# Designing a minibinder against a *Megalodesulfovibrio gigas* response regulator receiver

The target is a putative response regulator receiver protein from *Megalodesulfovibrio gigas*.

Target sequence: MTSTILVATSRLPDLAEFLQGLGSSGKALRHVESGAAALAVAADTPPQLIVFDHVLPDGNPLEFAGKLLQINALINAAVMDPRDEEAFHEASEGLGLLGHLPLQPDEADGRALVARLAQVLGE

Starting binder sequence: QFKAKITLEQFDYFIEKLAAFGKAQKDENPEFYEQIDEAVEELKKVLEKLIKKGKESVSLDDIYEIAKKEVKGNKELLAIFLLFLEYLERNNQ

Modelled complex:
């Protein structure tokens, strides 16, 4: 497992503040434009965390998070999703997600996610 | 033999990850899923006991010793515990 955070999104320029927050980790940041590409990276060069954007060109982020468990359950996952916490919890139950993000996460959201990742990795 | 110590929040998260992994195996490996599900249930009991004692953290050796007592004679369940604890040790060095 590499010290890398992978972001799966087709709108990377819209996420600049979030990426700045993720950068506080000191981990390498990688980007792919689809869920299938994220799963390929997971199989080849497993990151510590994958963040799935809400809108992906090739499918549902929660379905990709489920497929990720079959590829490598040790990879942590977070999802951008517009639902409130209760509705999202119901939709994502059983996936063991590290985090739930708003559609337009800011720098503080990125820092909080990295802090959570560091906590669960014992860093 | 395990040196790492984890918070109960870490323990809870990793139990949920083990449960998610087991569920992902259900269709192709239903027997393995059932073994993992049993391990998850025992680990949850350990976590509940630690919470009731007001603990904030626990050593992996303590988790192992408590879990080993609960699953006497079940080699397959103990093997799952050891794999789980080895994973935690590596990630909490």

All structures and binding outcomes here are computed estimates, and none has been measured.

## Trial 1: Thr7 to Val

Is changing the binder's Thr7 to Val bad news for binding? Yes, predicted binding suffers badly. Thr7 sits on the first strand with no steady hold on the target, yet with Val the complex cannot be modelled reliably. The contacts do not explain this. The starting sequence remains the working design.

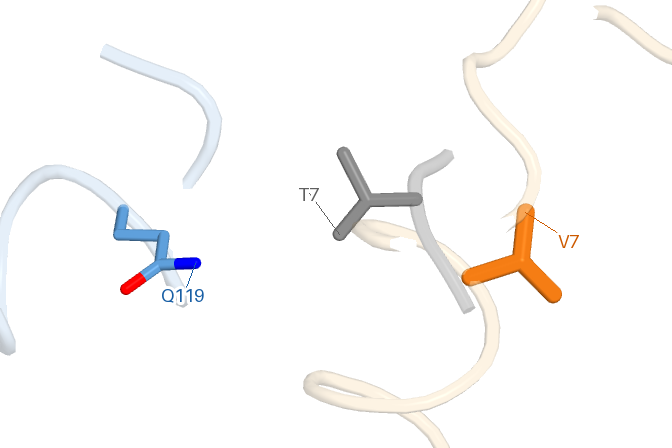
Thr7 to Val near target Gln119, overlaid on the earlier pose, with the old side chain gray, the new one orange and the target's residues blue. The close-ups each come from a single predicted structure, whose polar contacts are dashed; the description keeps to bonds found in a majority of the models.

## Trial 2: Ala20 to Glu

What happens to binding if we change Ala20 to Glu? Predicted binding decreases sharply. Ala20, on the binder's first helix, rests against the target's Leu69 and Leu95, and the variant finds no dependable placement. A larger, charged side chain probably fits poorly against these greasy leucines. Ala stays.

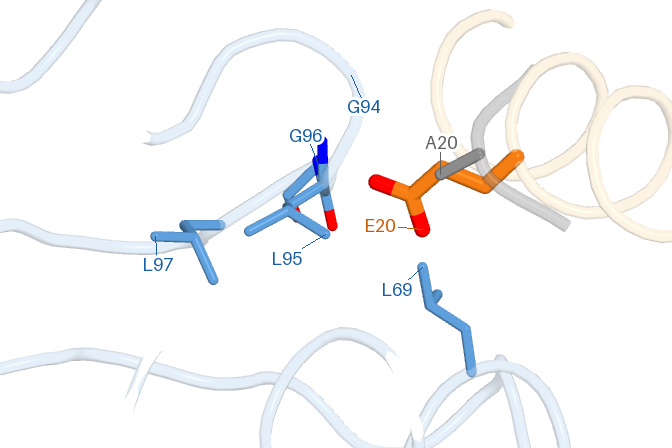
Ala20 to Glu, overlaid on the earlier pose, with target Leu69, Leu95 and Gly96.

## Trial 3: Gln10 to Met

Is Gln10 to Met expected to bind less well than the working design? Yes, much weaker binding is predicted. On the first helix, Gln10 hydrogen-bonds to the backbone of the target's Gln119. Met has similar reach but no amide to make that bond, which may be why its complex is so uncertain. We keep Gln.

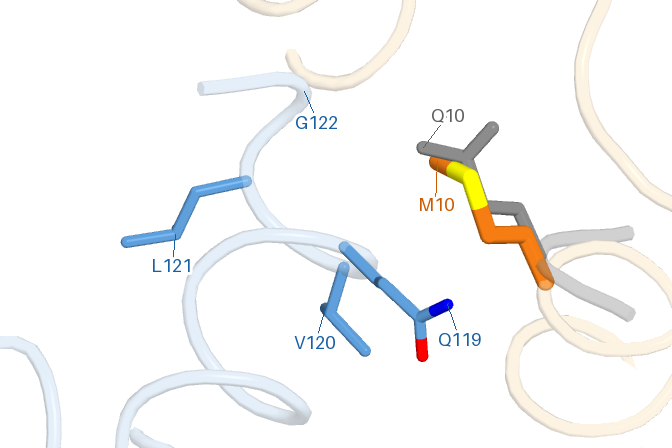
Gln10 to Met, with target Gln119, Val120 and Leu121.

## Trial 4: Glu9 to Val, Ala20 to Val and Ala24 to Pro

Gain, loss or no change from Glu9 to Val, Ala20 to Val and Ala24 to Pro together? A large predicted loss, and we drop them all.

Each lies on the first helix. Glu9 forms a salt bridge with the target's Arg116 and hydrogen-bonds to its Gln119, neither of which a Val side chain can do. Val20 adds bulk where Ala meets the target's leucines, and Pro could distort the helix where Ala24 grazes target Leu69 and Gln70. No trustworthy complex emerges, and we cannot single out a cause.

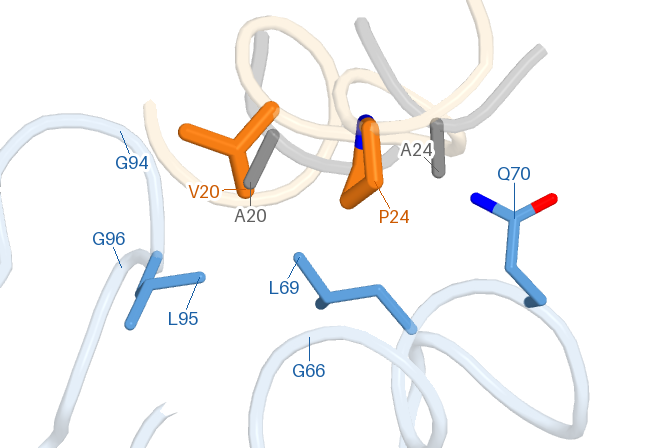
Ala20 to Val and Ala24 to Pro, with target Leu69, Gln70 and Leu95.

## Trial 5: Asn91 to Glu

Is Asn91 to Glu predicted to improve on the working design? No, it is a step backward. Asn91, on the fourth helix, brushes the target's Leu121 and Gly122; Glu does the same and also skims target Gln48. These faint contacts explain little, though a negative charge may be unwelcome near the target's acidic C-terminus. Asn stays.

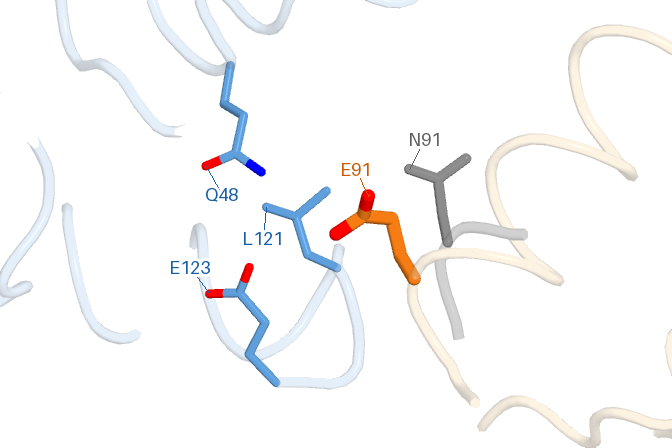
Asn91 to Glu, with target Gln48, Leu121 and Glu123.

## Trial 6: Glu9 to His, Phe14 to Gln and Phe21 to Met

Is binding gained or reduced with Glu9 to His, Phe14 to Gln and Phe21 to Met? Reduced, the prediction says, so none is kept.

His removes the negative charge that pairs with the target's Arg116. Further along the first helix, Phe14 leans on target Val120 and Phe21 on target Ala73, and their replacements give up those broad aromatic surfaces. Any of these could matter, but the variant's position on the target is too uncertain to tell.

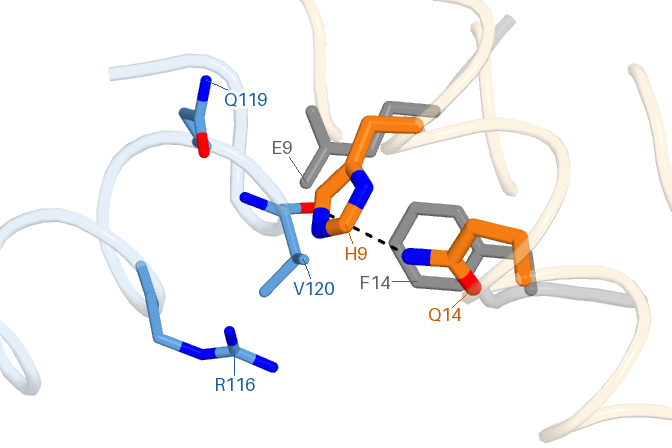
Glu9 to His and Phe14 to Gln, with target Arg116, Gln119 and Val120.

## Trial 7: Tyr13 to Phe

Does Tyr13 to Phe spell trouble for binding? Yes, predicted binding suffers severely. From the first helix, Tyr13 lies against the target's Leu98 and Val120 and hydrogen-bonds to its Asn76. Phe keeps the ring and loses only the hydroxyl, yet gives no convincing complex. That suggests the hydrogen bond helps seat the helix, and we retain Tyr.

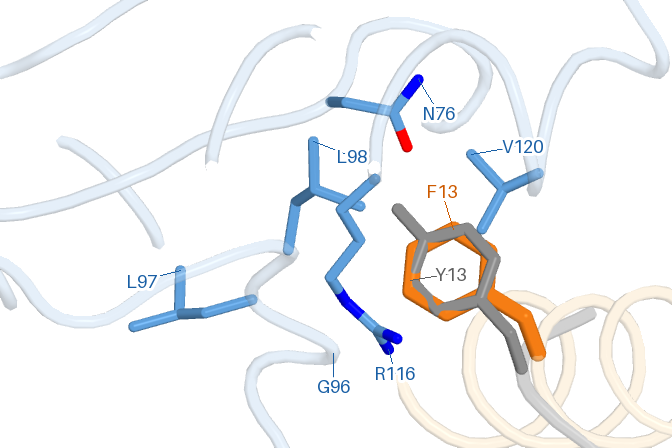
Tyr13 to Phe, with target Asn76, Leu98 and Val120.

## Trial 8: Lys55 to Ala

Suppose we change Lys55 to Ala: what happens to binding? Predicted binding increases greatly, and this becomes the working design.

Neither residue at this loop position keeps contact with the target. The differences appear on the binder's fourth helix, where Phe84 now meets target Leu74, Tyr87 reaches target Leu121, and Asn92 hydrogen-bonds to that leucine's backbone. The loop may influence how the helix settles, but the contacts do not show how.

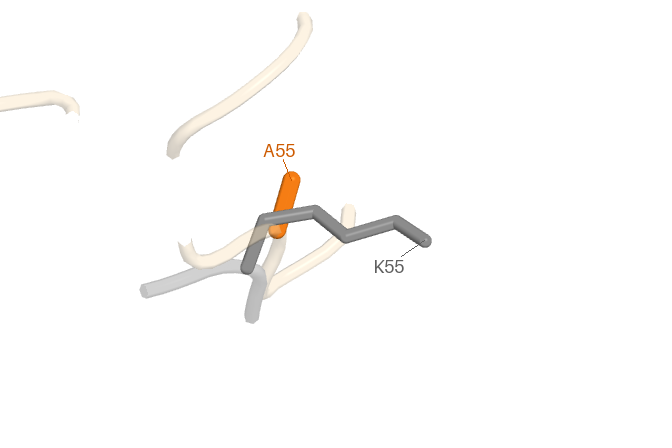
Lys55 to Ala, with no target residue close enough to draw.

## Trial 9: Leu83 to Asn, Tyr87 to Phe and Leu88 to Met

With Leu83 to Asn, Tyr87 to Phe and Leu88 to Met, is the variant expected to bind less well than the working design? Yes, weaker binding is predicted, and the working design stands.

All are on the fourth helix. Asn83, like Leu, only grazes the target's Leu74, while Met88 adds a light touch on target Leu121 to the one on Val120. Tyr87 spans target Met1, Leu74 and Leu121, whereas Phe87 holds only Leu121. That narrower footprint might outweigh the new packing of binder Glu9 against target Gln119, but no substitution is isolated here.

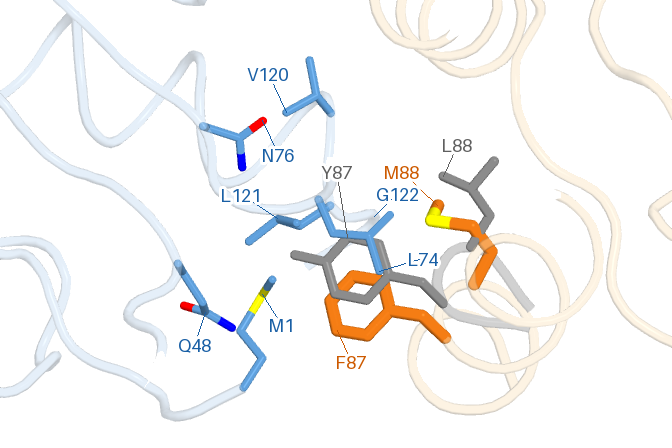
Tyr87 to Phe and Leu88 to Met, with target Met1, Leu74, Val120 and Leu121.

## Trial 10: Lys17 to Arg

Gain, loss or no change from Lys17 to Arg? A predicted gain, which we carry forward.

Lys17, on the first helix, hydrogen-bonds to the backbone of the target's Ala73 and Ile75. Arg keeps those bonds and also reaches the backbone of target Gly96. Its broad guanidinium group can donate to carbonyls in several directions, which probably suits these loops. The gain comes even though binder Tyr87 slips off target Leu74.

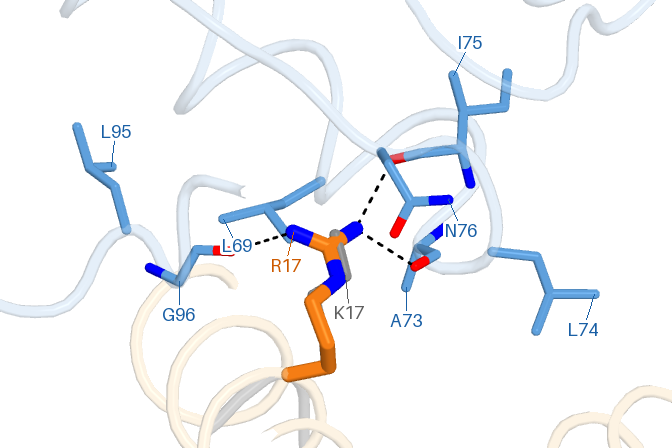
Lys17 to Arg, with target Ala73, Ile75 and Gly96.

## Trial 11: Arg17 to Asn

Would Arg17 to Asn be predicted to improve on the working design? No, it is a long step backward. The variant has no reliable docking position. Asn can donate hydrogen bonds, but it is uncharged and probably too short to bridge the backbone of target Ala73, Ile75 and Gly96. Arg stays.

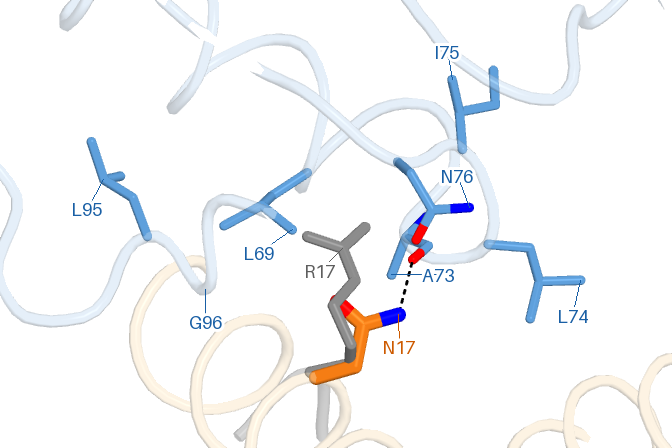
Arg17 to Asn, with target Ala73, Ile75 and Gly96.

## Trial 12: Lys23 to Pro

Is binding gained or reduced with Lys23 to Pro? Greatly reduced, in the prediction. Lys23 only skims the target's Glu93 and Gly94, yet without it the complex becomes uncertain. Pro lacks the backbone NH that helical hydrogen bonding needs, so it likely disturbs the first helix and the neighbouring contacts. We keep Lys.

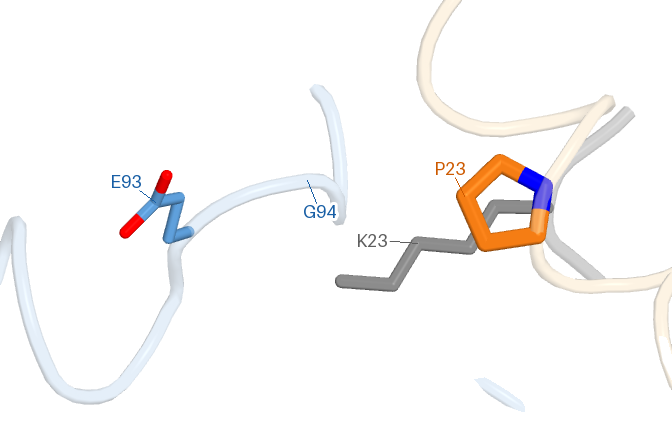
Lys23 to Pro, with target Glu93 and Gly94.

## Trial 13: Lys3 to Asp

Is Lys3 to Asp bad news? Yes, predicted binding suffers. This reverses a charge in a loop near the binder's N-terminus, where neither residue has a lasting contact with the target. The interface offers no explanation, and Lys stays.

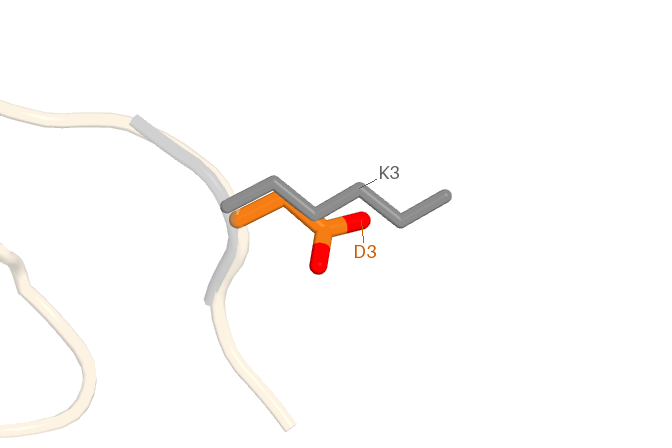
Lys3 to Asp, with no target residue near enough to show.

## Trial 14: Phe84 to Tyr

If we introduce Phe84 to Tyr, what happens to binding? It is predicted to decrease, so Phe remains.

Phe84, on the fourth helix, covers the target's Ala73 and Leu74; Tyr holds only Leu74. Binder Asn92 also loses its bond to the backbone of target Leu121, although binder Glu9 regains its salt bridge with target Arg116. The hydroxyl may fit this nonpolar spot poorly and nudge the helix.

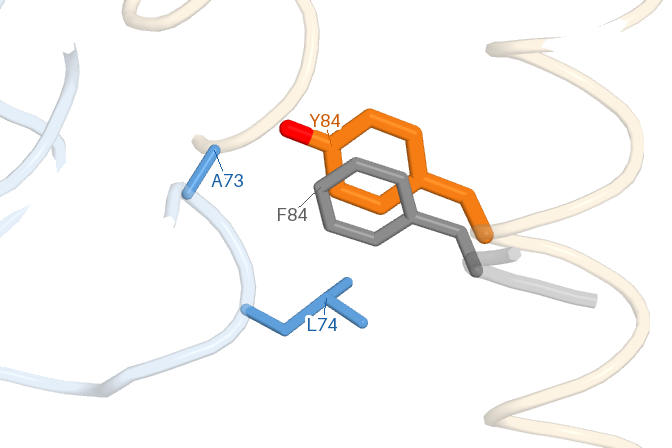
Phe84 to Tyr, with target Ala73 and Leu74.

## Trial 15: Tyr13 to Ile

Would Tyr13 to Ile be expected to bind less well than the working design? Yes, far weaker binding is predicted, with no credible complex. Ile is hydrophobic enough for the target's Leu98 and Val120, but it is shorter and cannot hydrogen-bond to target Asn76. Both Phe and Ile lack the hydroxyl, suggesting that greasy contact alone is insufficient. Tyr stays.

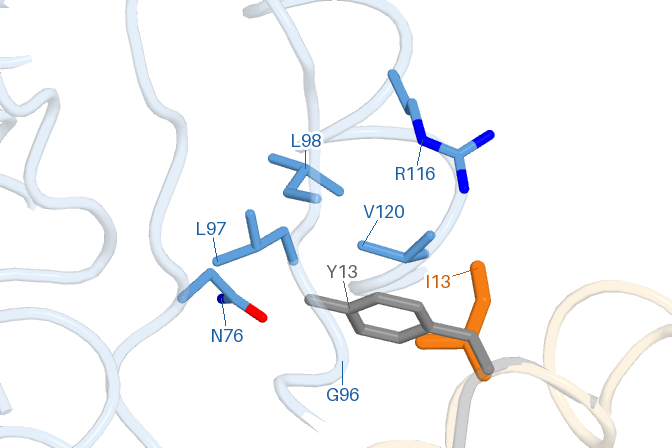
Tyr13 to Ile, overlaid on the earlier pose, with target Asn76, Leu98 and Val120.

## Trial 16: Arg17 to Phe

Gain, loss or no change from Arg17 to Phe? A large predicted loss. Phe offers bulk but no donor for the target backbone that Arg engages, and the binder cannot be placed with confidence. Taken with Lys and Asn, this points to a need for a long, positively charged donor. We keep Arg.

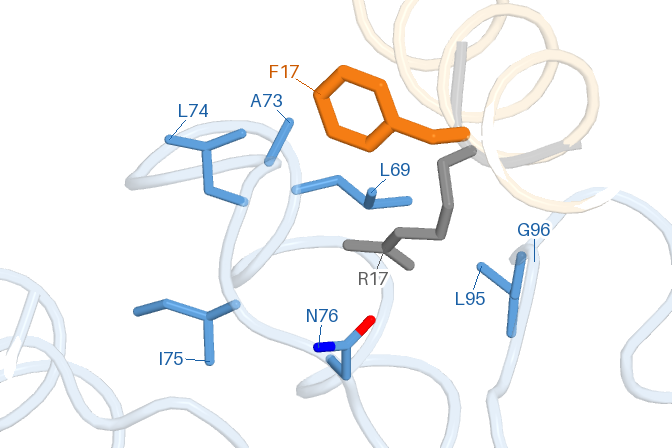
Arg17 to Phe, overlaid on the earlier pose, with target Ala73, Ile75 and Gly96.

## Trial 17: Glu9 to Tyr, Glu42 to Ala and Leu88 to Met

Are Glu9 to Tyr, Glu42 to Ala and Leu88 to Met together predicted to improve on the working design? Yes, they are an improvement, and all are carried forward.

By now Glu9 merely brushes the target's Gln119, whereas Tyr9 settles against both Gln119 and Val120. Position 42, on the second helix, has no steady target contact either way. Met88 loses the faint touch Leu had on target Val120, and binder Tyr87 recovers target Leu74. The broad ring at position 9 is a plausible contributor, but the credit belongs to the combination.

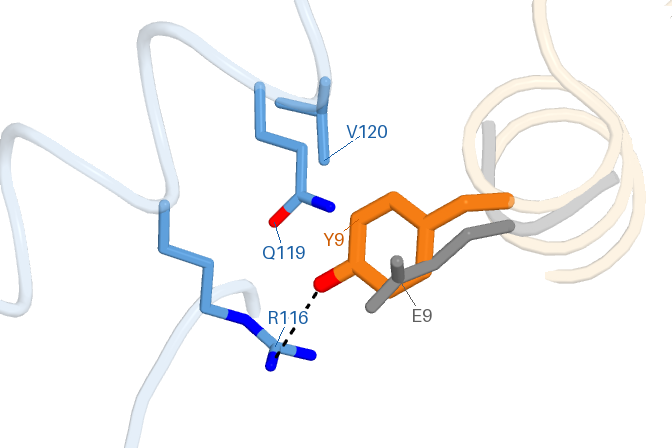
Glu9 to Tyr, with target Arg116, Gln119 and Val120.

## Trial 18: Tyr87 to Leu

Is binding gained or reduced with Tyr87 to Leu? Predicted binding is sharply reduced. Tyr87 spreads across the target's Met1, Leu74 and Leu121, while Leu87 keeps no steady contact, and binder Asn92 loses its bond to the Leu121 backbone. Tyrosine's reach probably helps hold the fourth helix against the target, so Tyr stays.

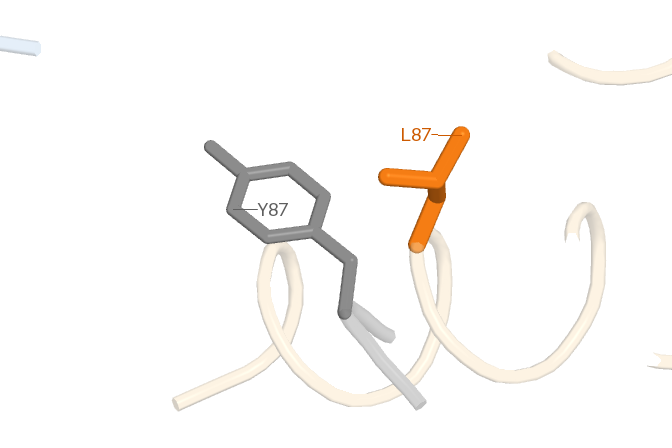
Tyr87 to Leu, with the old binder overlaid on the new pose and no target residue close enough to draw.

## What does this target want from a binder?

The best design comes from trial 17 and carries Glu9 to Tyr, Lys17 to Arg, Glu42 to Ala, Lys55 to Ala and Leu88 to Met. It is predicted to bind far better than the start, with a confidently modelled interface.

Final binder sequence: QFKAKITLYQFDYFIERLAAFGKAQKDENPEFYEQIDEAVEALKKVLEKLIKKGAESVSLDDIYEIAKKEVKGNKELLAIFLLFLEYMERNNQ

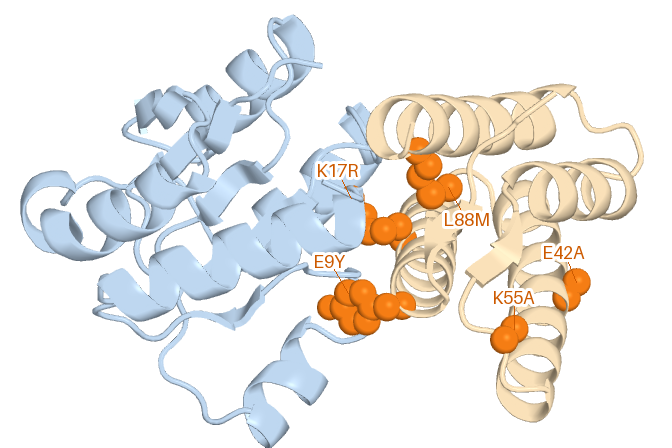
The whole final complex, with the target pale blue, the binder pale orange and the side chains that differ from the start as orange spheres.

On the binder's first helix, the predictions favor hydrogen bonds set among hydrophobic contacts. They favor Tyr13 for target Asn76, Leu98 and Val120, and Arg17 for the backbone of target Ala73, Ile75 and Gly96. Gln10 supplies an amide, now bonded to the target's Val120 backbone, and small, nonpolar Ala20 fits against target Leu69 and Leu95. Tyr9, Phe21 and Ala24 extend this face, though none was tested alone.

On the fourth helix, they favor nonpolar Phe84 against target Ala73 and Leu74, and the long ring of Tyr87 across target Met1, Leu74 and Leu121, with Asn92 bonding to the Leu121 backbone.

The predictions weigh against removing the hydrogen-bonding groups at binder positions 10, 13 and 17, shortening 17 or 87, adding a hydroxyl at 84, placing acids at 3, 20 or 91, and putting proline in the first helix. They also favor Thr7 and Ala55, so even positions without steady target contact deserve attention.